Side-chain changes in a nanobody designed against nuclear transport factor 2

The target is nuclear transport factor 2: MDMLNPQFEEIGKEFVNHYFQCFNTGRNELAALYKDISMMSFENDQCRGTSQIIERLNKLPQTVVHKCLSLDIQPTPNNGILILVCGDIIIEENKPLKFCRTFHLCPLPSGGYFIFNDLFRFCIS

The starting binder is a nanobody: EVQLVESGGGLVQPGRSLTLSCAASGFFFSKYPMGWYRQAPGKQRELVAAIYLSRATYADSVKGRFTISRDNAKNSIYLQMNSLRPEDTALYYCARARLFFGSESSIVWGQGTQVTVSS

A model of the two together, with the target as the first chain:
């Protein structure tokens, strides 16, 4: 209850739009959303810190389009925000693949947010 | 051009109150977290209060005494400082942050307004 952000849904929606828009227009700028304490799991690859995280994201081809079909957002203790995105990811001209991605946003003293945890999976049936 | 202009500083006696103002221009004001920082002589700059939308956060040393507020129609933030103590003496800076950013280097600073709390 303490330190729950009442604006968690609005901020979470803003984040999802920002993150995936940057993927094709400035993927290297995504590094600025993480800290050295951040972790990302991309399938079976675990990355820690901004350098490893952006290196892994850059192994994806230049053109990657996300269609976010489902969005779940919840507050976490200490003013955090948990986000689950499910949808289609389209890599180059290939057929769409299903994906899910979880973000845990943590507050900064300045009033902004950074990505503390980031979990990505292709959803294979 | 982004501009942040502080006002309202001055010399006050301990136990008194003071209100700081910051007028912002050059950006879409309501989209950005805003805050007040302070720097005493020989000390590092420290967060005093920050606000995004209607949610405010405070440094432990000022909780219950200081109140940050925001008026989007006037592109301004304010800091109401009550029960002032000599330890509150500092140069107070208005600050604009980014909503999603892991690096503090993106904060934009105003010029500062001096607050001196002395008998």

Numbering runs sequentially along each chain and follows no antibody scheme. The site combines helical target residues (I11, E14, F15, H18, A31 to L33) with nearby loops (M3 to Q7, Y34, K35, N79) and a strand-and-loop segment (L108 to F114). The binder's CDR3 lies against the helices and target Y113, while CDR2 meets target Q7, I11 and N79.

All structures and binding outcomes are computational estimates, and none has been measured. Each candidate is compared with its parent sequence, the best design up to that point.

1. Carrying R to G at position 55, the binder is predicted to interact more weakly than the parent sequence. In CDR2, arginine lies against target N79 and hydrogen-bonds to it. Glycine yields no reliable pose, perhaps because it removes the side chain and loosens the loop.

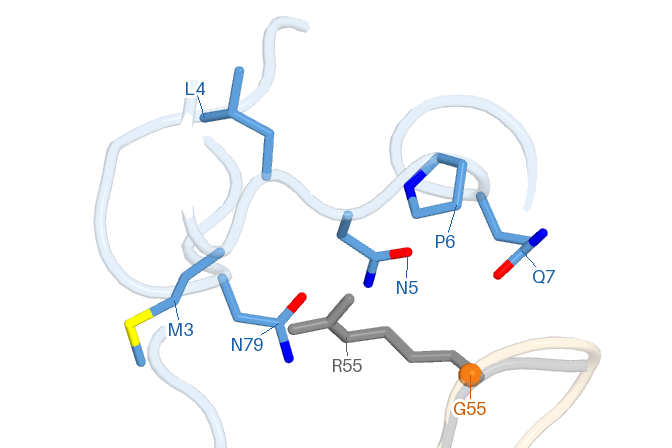
R to G at position 55, overlaid on the parent's pose near target Q7 and N79, with the old side chain gray, the new orange and target residues blue. Only one of the repeated predictions is pictured each time, with dashes for its possible hydrogen bonds; the description keeps to bonds found in a majority of the models.

2. With G to V at position 102 applied, predicted binding is greatly enhanced. This CDR3 residue keeps its backbone hydrogen bond with target A32, loses one to K35, and now packs against A32 through K35 and F114. Valine probably fills an empty hydrophobic space, and the change is carried forward.

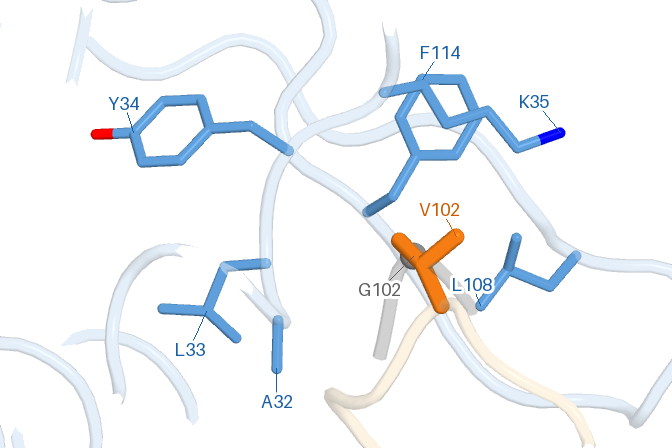
G to V at position 102, with target A32 to K35 and F114.

3. With F to Y at position 100 and V to Y at position 102, the modelled association deteriorates sharply. Binder F100 had nestled among target I11, E14, F15, H18, L33 and Y113, and neither tyrosine can be placed with confidence. A buried hydroxyl at 100 or excess bulk at 102 could be responsible.

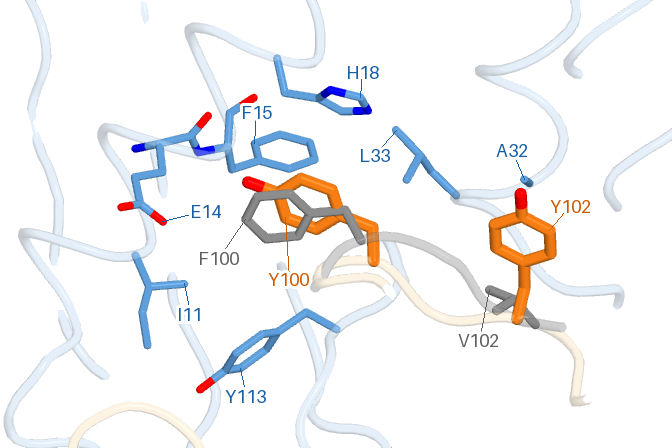
F to Y at position 100 and V to Y at position 102, with target F15, H18 and A32.

4. Carrying V to I at position 102, the binder forms a far weaker predicted interaction. Isoleucine only grazes target A32, losing valine's packing and backbone hydrogen bond. The space appears too tight for even one more carbon.

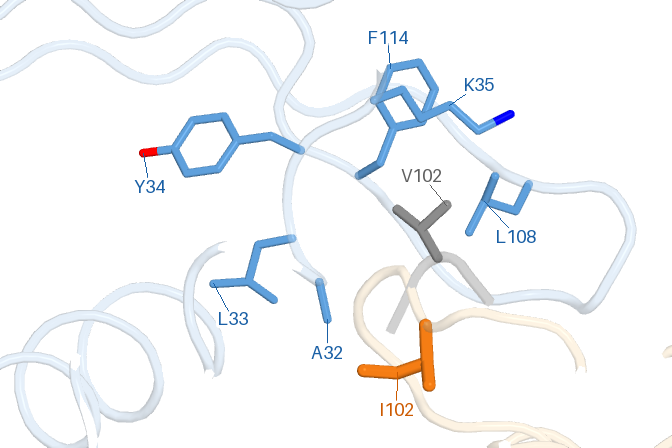
V to I at position 102, with target A32 to K35 and F114.

5. With R to Y at position 98 applied, binding is expected to be much reduced. The CDR3 arginine brushes target H18 and G112, and tyrosine only G112. Such marginal contacts do not explain the loss.

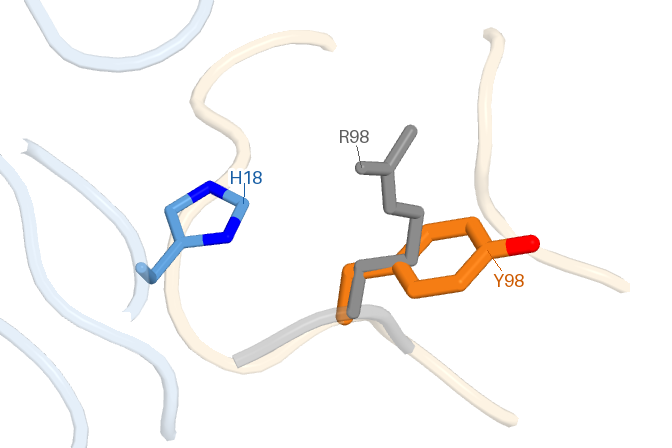
R to Y at position 98, beside target H18.

6. With F to D at position 101, the computed association improves. The CDR3 ring had rested on target A32, whereas aspartate just skims A32, L108 and Y113. A small polar group may suit a partly exposed position, although the contacts offer no clear reason. This candidate becomes the parent sequence.

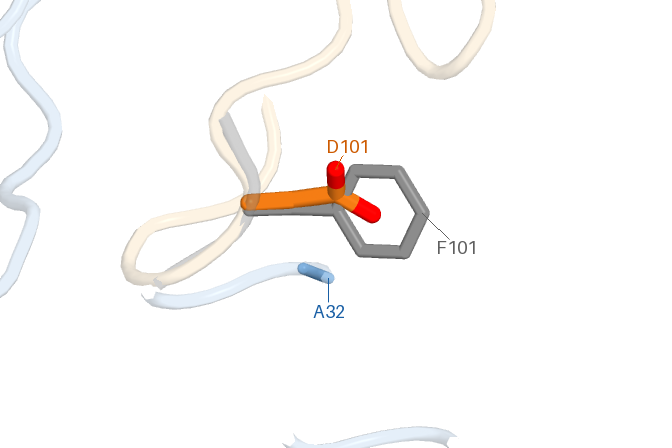
F to D at position 101, beside target A32.

7. Carrying R to T at position 55, the binder roughly matches the parent sequence in predicted strength. Threonine trades contact with target N79 for hydrogen bonds to N5 and Q7, and binder Y52 gains one to target E14. These plausibly compensate, but the change is not kept.

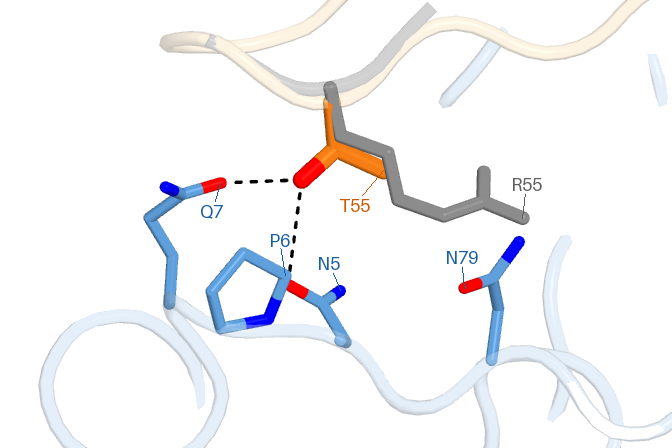
R to T at position 55, with target N5, Q7 and N79.

8. With P to Y at position 33 applied, modelled binding falls steeply. Either residue packs against target G111 from CDR1, but binder L47 loses target P109, and binder L53 and S54 lose target Q7. The larger ring may unsettle its neighbors, despite new contacts from binder Y52 and R55.

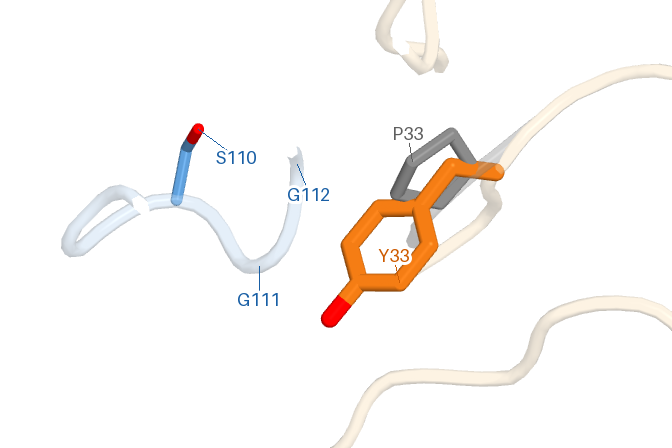
P to Y at position 33, with target S110 to G112.

9. With Y to L at position 52 and R to Y at position 55, the predicted association worsens greatly. In CDR2, leucine retains contact with target I11 and adds Y113, while the new tyrosine covers target N5, P6 and N79 without arginine's hydrogen bond. This candidate alone cannot separate the two effects.

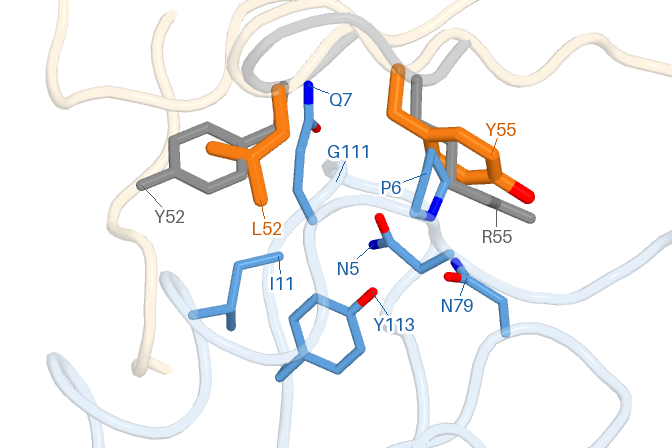
Y to L at position 52 and R to Y at position 55, with target I11, N79 and Y113.

10. Carrying Y to G at position 52, the binder is computed to bind about as well as the parent sequence, which is retained. Tyrosine's packing on target I11 disappears, as do CDR2 hydrogen bonds to Q7 and N79. Binder L53 moves onto target I11 and binder S54 onto target P6, which may offset the losses.

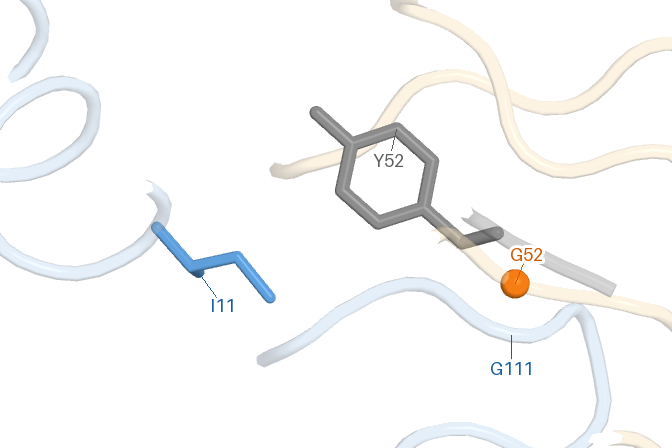
Y to G at position 52, with target I11 and G111.

11. With A to L at position 50 and L to F at position 99 applied, predicted binding is strongly reduced. Leucine in CDR2 presses on target G111, which alanine scarcely reached, and phenylalanine in CDR3 adds target I11 while retaining Y113. The pose shifts: binder Y37 gains target S110, but binder P33, L47 and L53 lose their packing. The combined bulk may displace the binder.

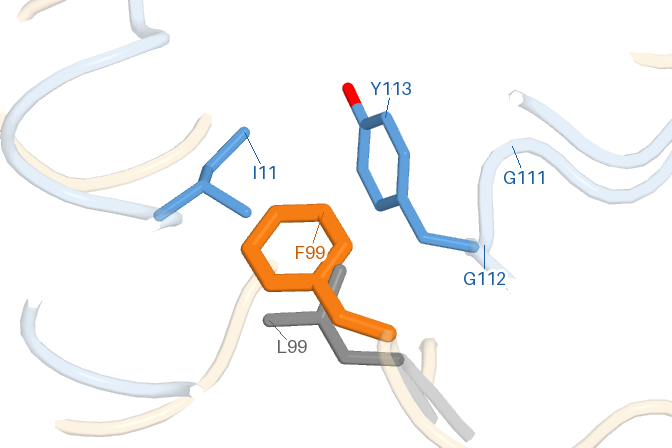
L to F at position 99, with target I11 and Y113.

12. With T to W at position 57 and F to W at position 100, the modelled association deteriorates severely. Where threonine in CDR2 grazed target P109, tryptophan hydrogen-bonds to its backbone and meets G111. Binder W100 keeps phenylalanine's partners and adds target L33. These added contacts leave the loss unexplained.

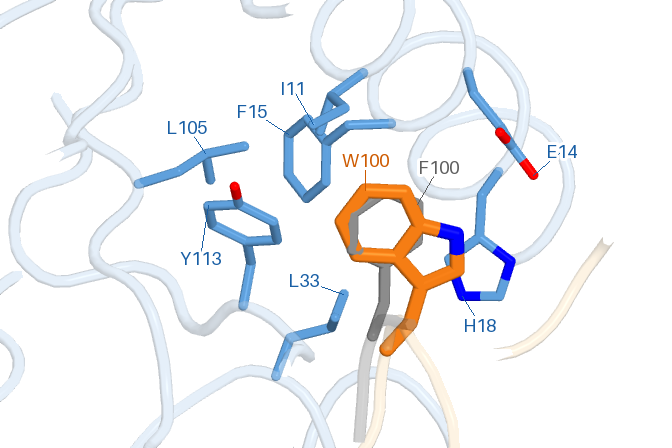
F to W at position 100, with target F15, H18, L33 and Y113.

13. Carrying L to K at position 53, the binder has about the same predicted affinity. Lysine in CDR2 still lies against target Q7 and adds a salt bridge with E10. The cost of desolvating the charges may cancel the gain, and the parent sequence stands.

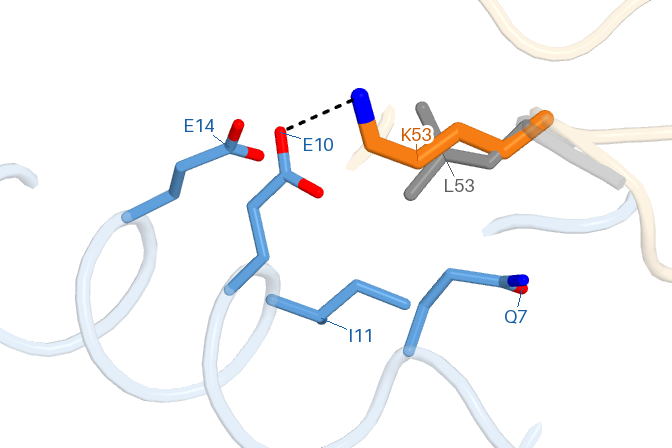
L to K at position 53, with target Q7 and E10.

14. With R to Y at position 55 applied alone, computed binding is maintained, and the parent sequence is unchanged. Packing on target N5 and P6 may replace the hydrogen bond to N79. The loss in candidate 9 therefore seems to arise from binder L52, alone or in combination.

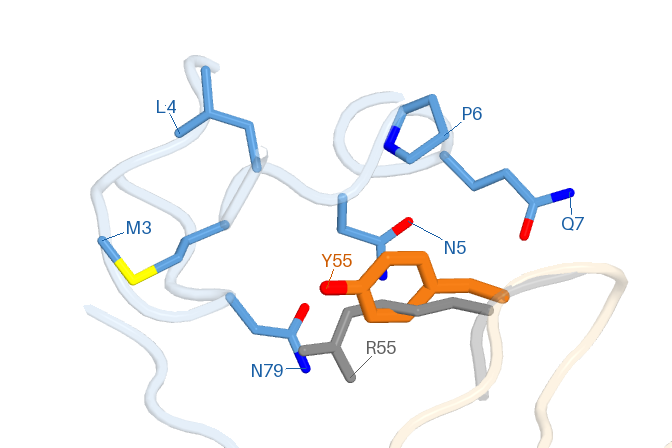
R to Y at position 55, with target N5, P6 and N79.

15. With L to G at position 53 and T to N at position 57, the predicted association improves. Asparagine hydrogen-bonds to the backbone of target P109, which threonine hardly touched. Glycine gives up packing on target Q7, and binder S54 loses a hydrogen bond there. The new bond or a more flexible CDR2 could account for the gain, and both changes are carried forward.

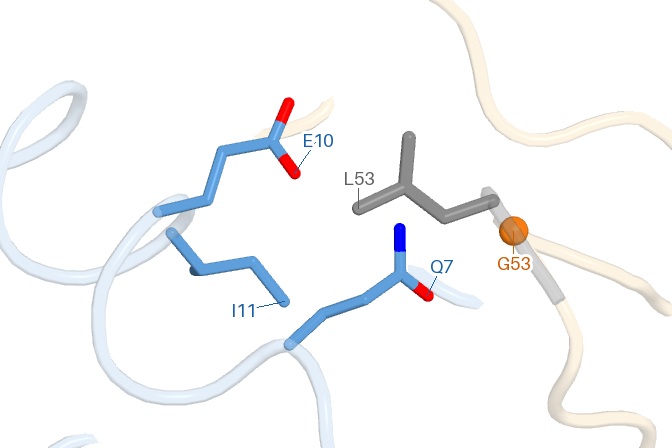
L to G at position 53, with target Q7, E10 and I11.

16. Carrying L to R at position 99 and D to S at position 101, the binder forms a much weaker modelled interaction. Arginine gains a salt bridge with target E14 but loses leucine's packing on Y113. Serine keeps aspartate's faint contacts, while binder V102 loses target L33. Reduced nonpolar packing is a plausible cause, though neither change is isolated.

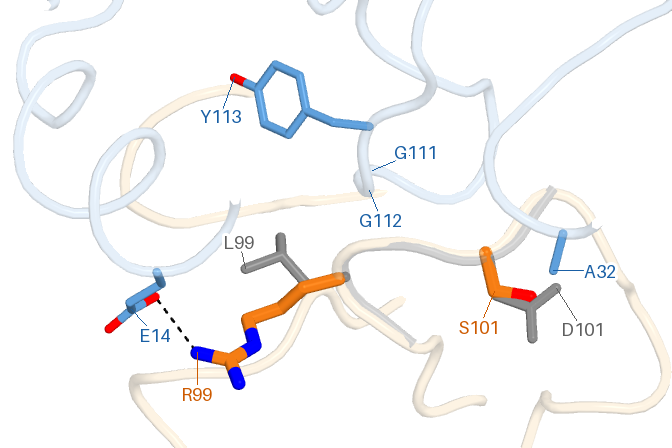
L to R at position 99 and D to S at position 101, with target E14, A32 and Y113.

17. With Y to I at position 52 applied, binding is expected to be reduced. Packing moves from target I11 to G111, and binder S54 loses its backbone hydrogen bond to target Q7. A branched side chain may neither replace the ring nor allow the rearrangement seen with glycine in an earlier parent.

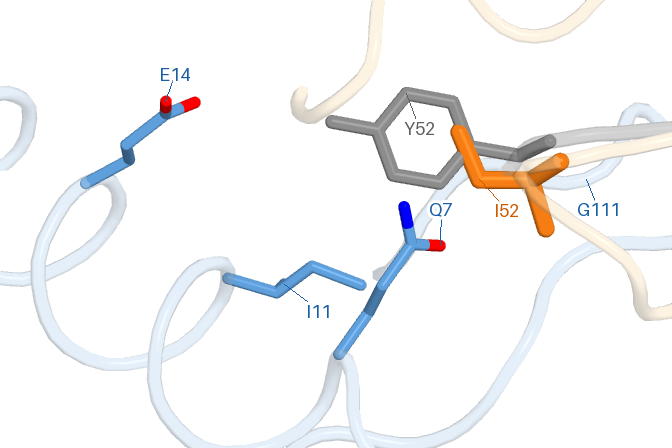
Y to I at position 52, with target Q7, I11 and G111.

18. With N to W at position 57 and D to Y at position 101, the computed association declines sharply. No dependable pose emerges, so the fate of the hydrogen bond to target P109 and the light contacts around A32 is unknown. Either large ring might crowd the interface.

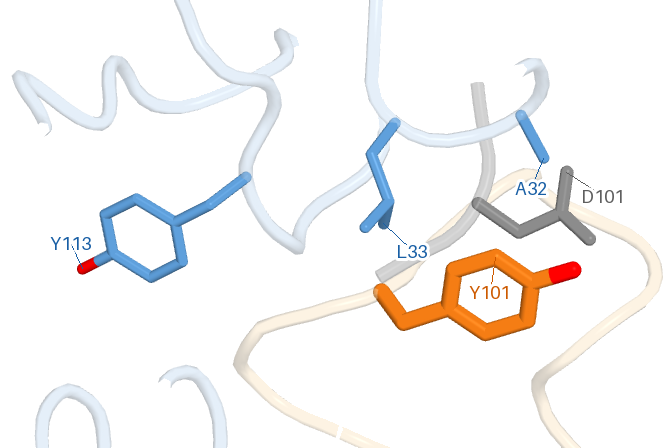
D to Y at position 101, with target A32, L33 and Y113.

The best design is candidate 15, which carries G53, N57, D101 and V102 and is predicted to bind far better than the start: EVQLVESGGGLVQPGRSLTLSCAASGFFFSKYPMGWYRQAPGKQRELVAAIYGSRANYADSVKGRFTISRDNAKNSIYLQMNSLRPEDTALYYCARARLFDVSESSIVWGQGTQVTVSS

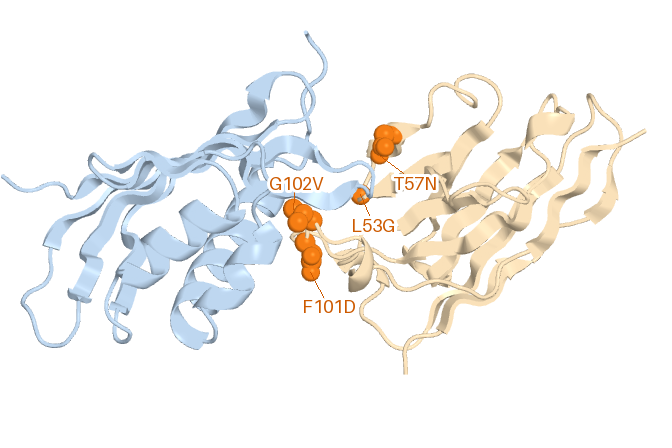
The final complex, with the target pale blue, the binder pale orange and side chains that differ from the start as orange spheres.

The predictions favor a closely fitted hydrophobic CDR3. In the confidently modelled final interface, binder L99 rests on target Y113, binder F100 sits among target I11, E14, F15, H18 and Y113, and binder V102 packs against target A32, L33, K35, L108 and F114. Backbone hydrogen bonds with target Y113 and A32 secure the loop. Valine outperforms both glycine and isoleucine at binder position 102, and aspartate is preferred to phenylalanine at 101.

Around this core, binder K31 forms a salt bridge with target E14, and binder P33, L47 and A50 cover target P109 to G111. In CDR2, the predictions favor G53 together with N57, tyrosine or glycine over a branched residue at 52, and a side chain at 55 that reaches target N5 or N79. They disfavor tyrosine at binder positions 33 and 98, and every paired change that introduces a larger aromatic residue, even when it adds contacts.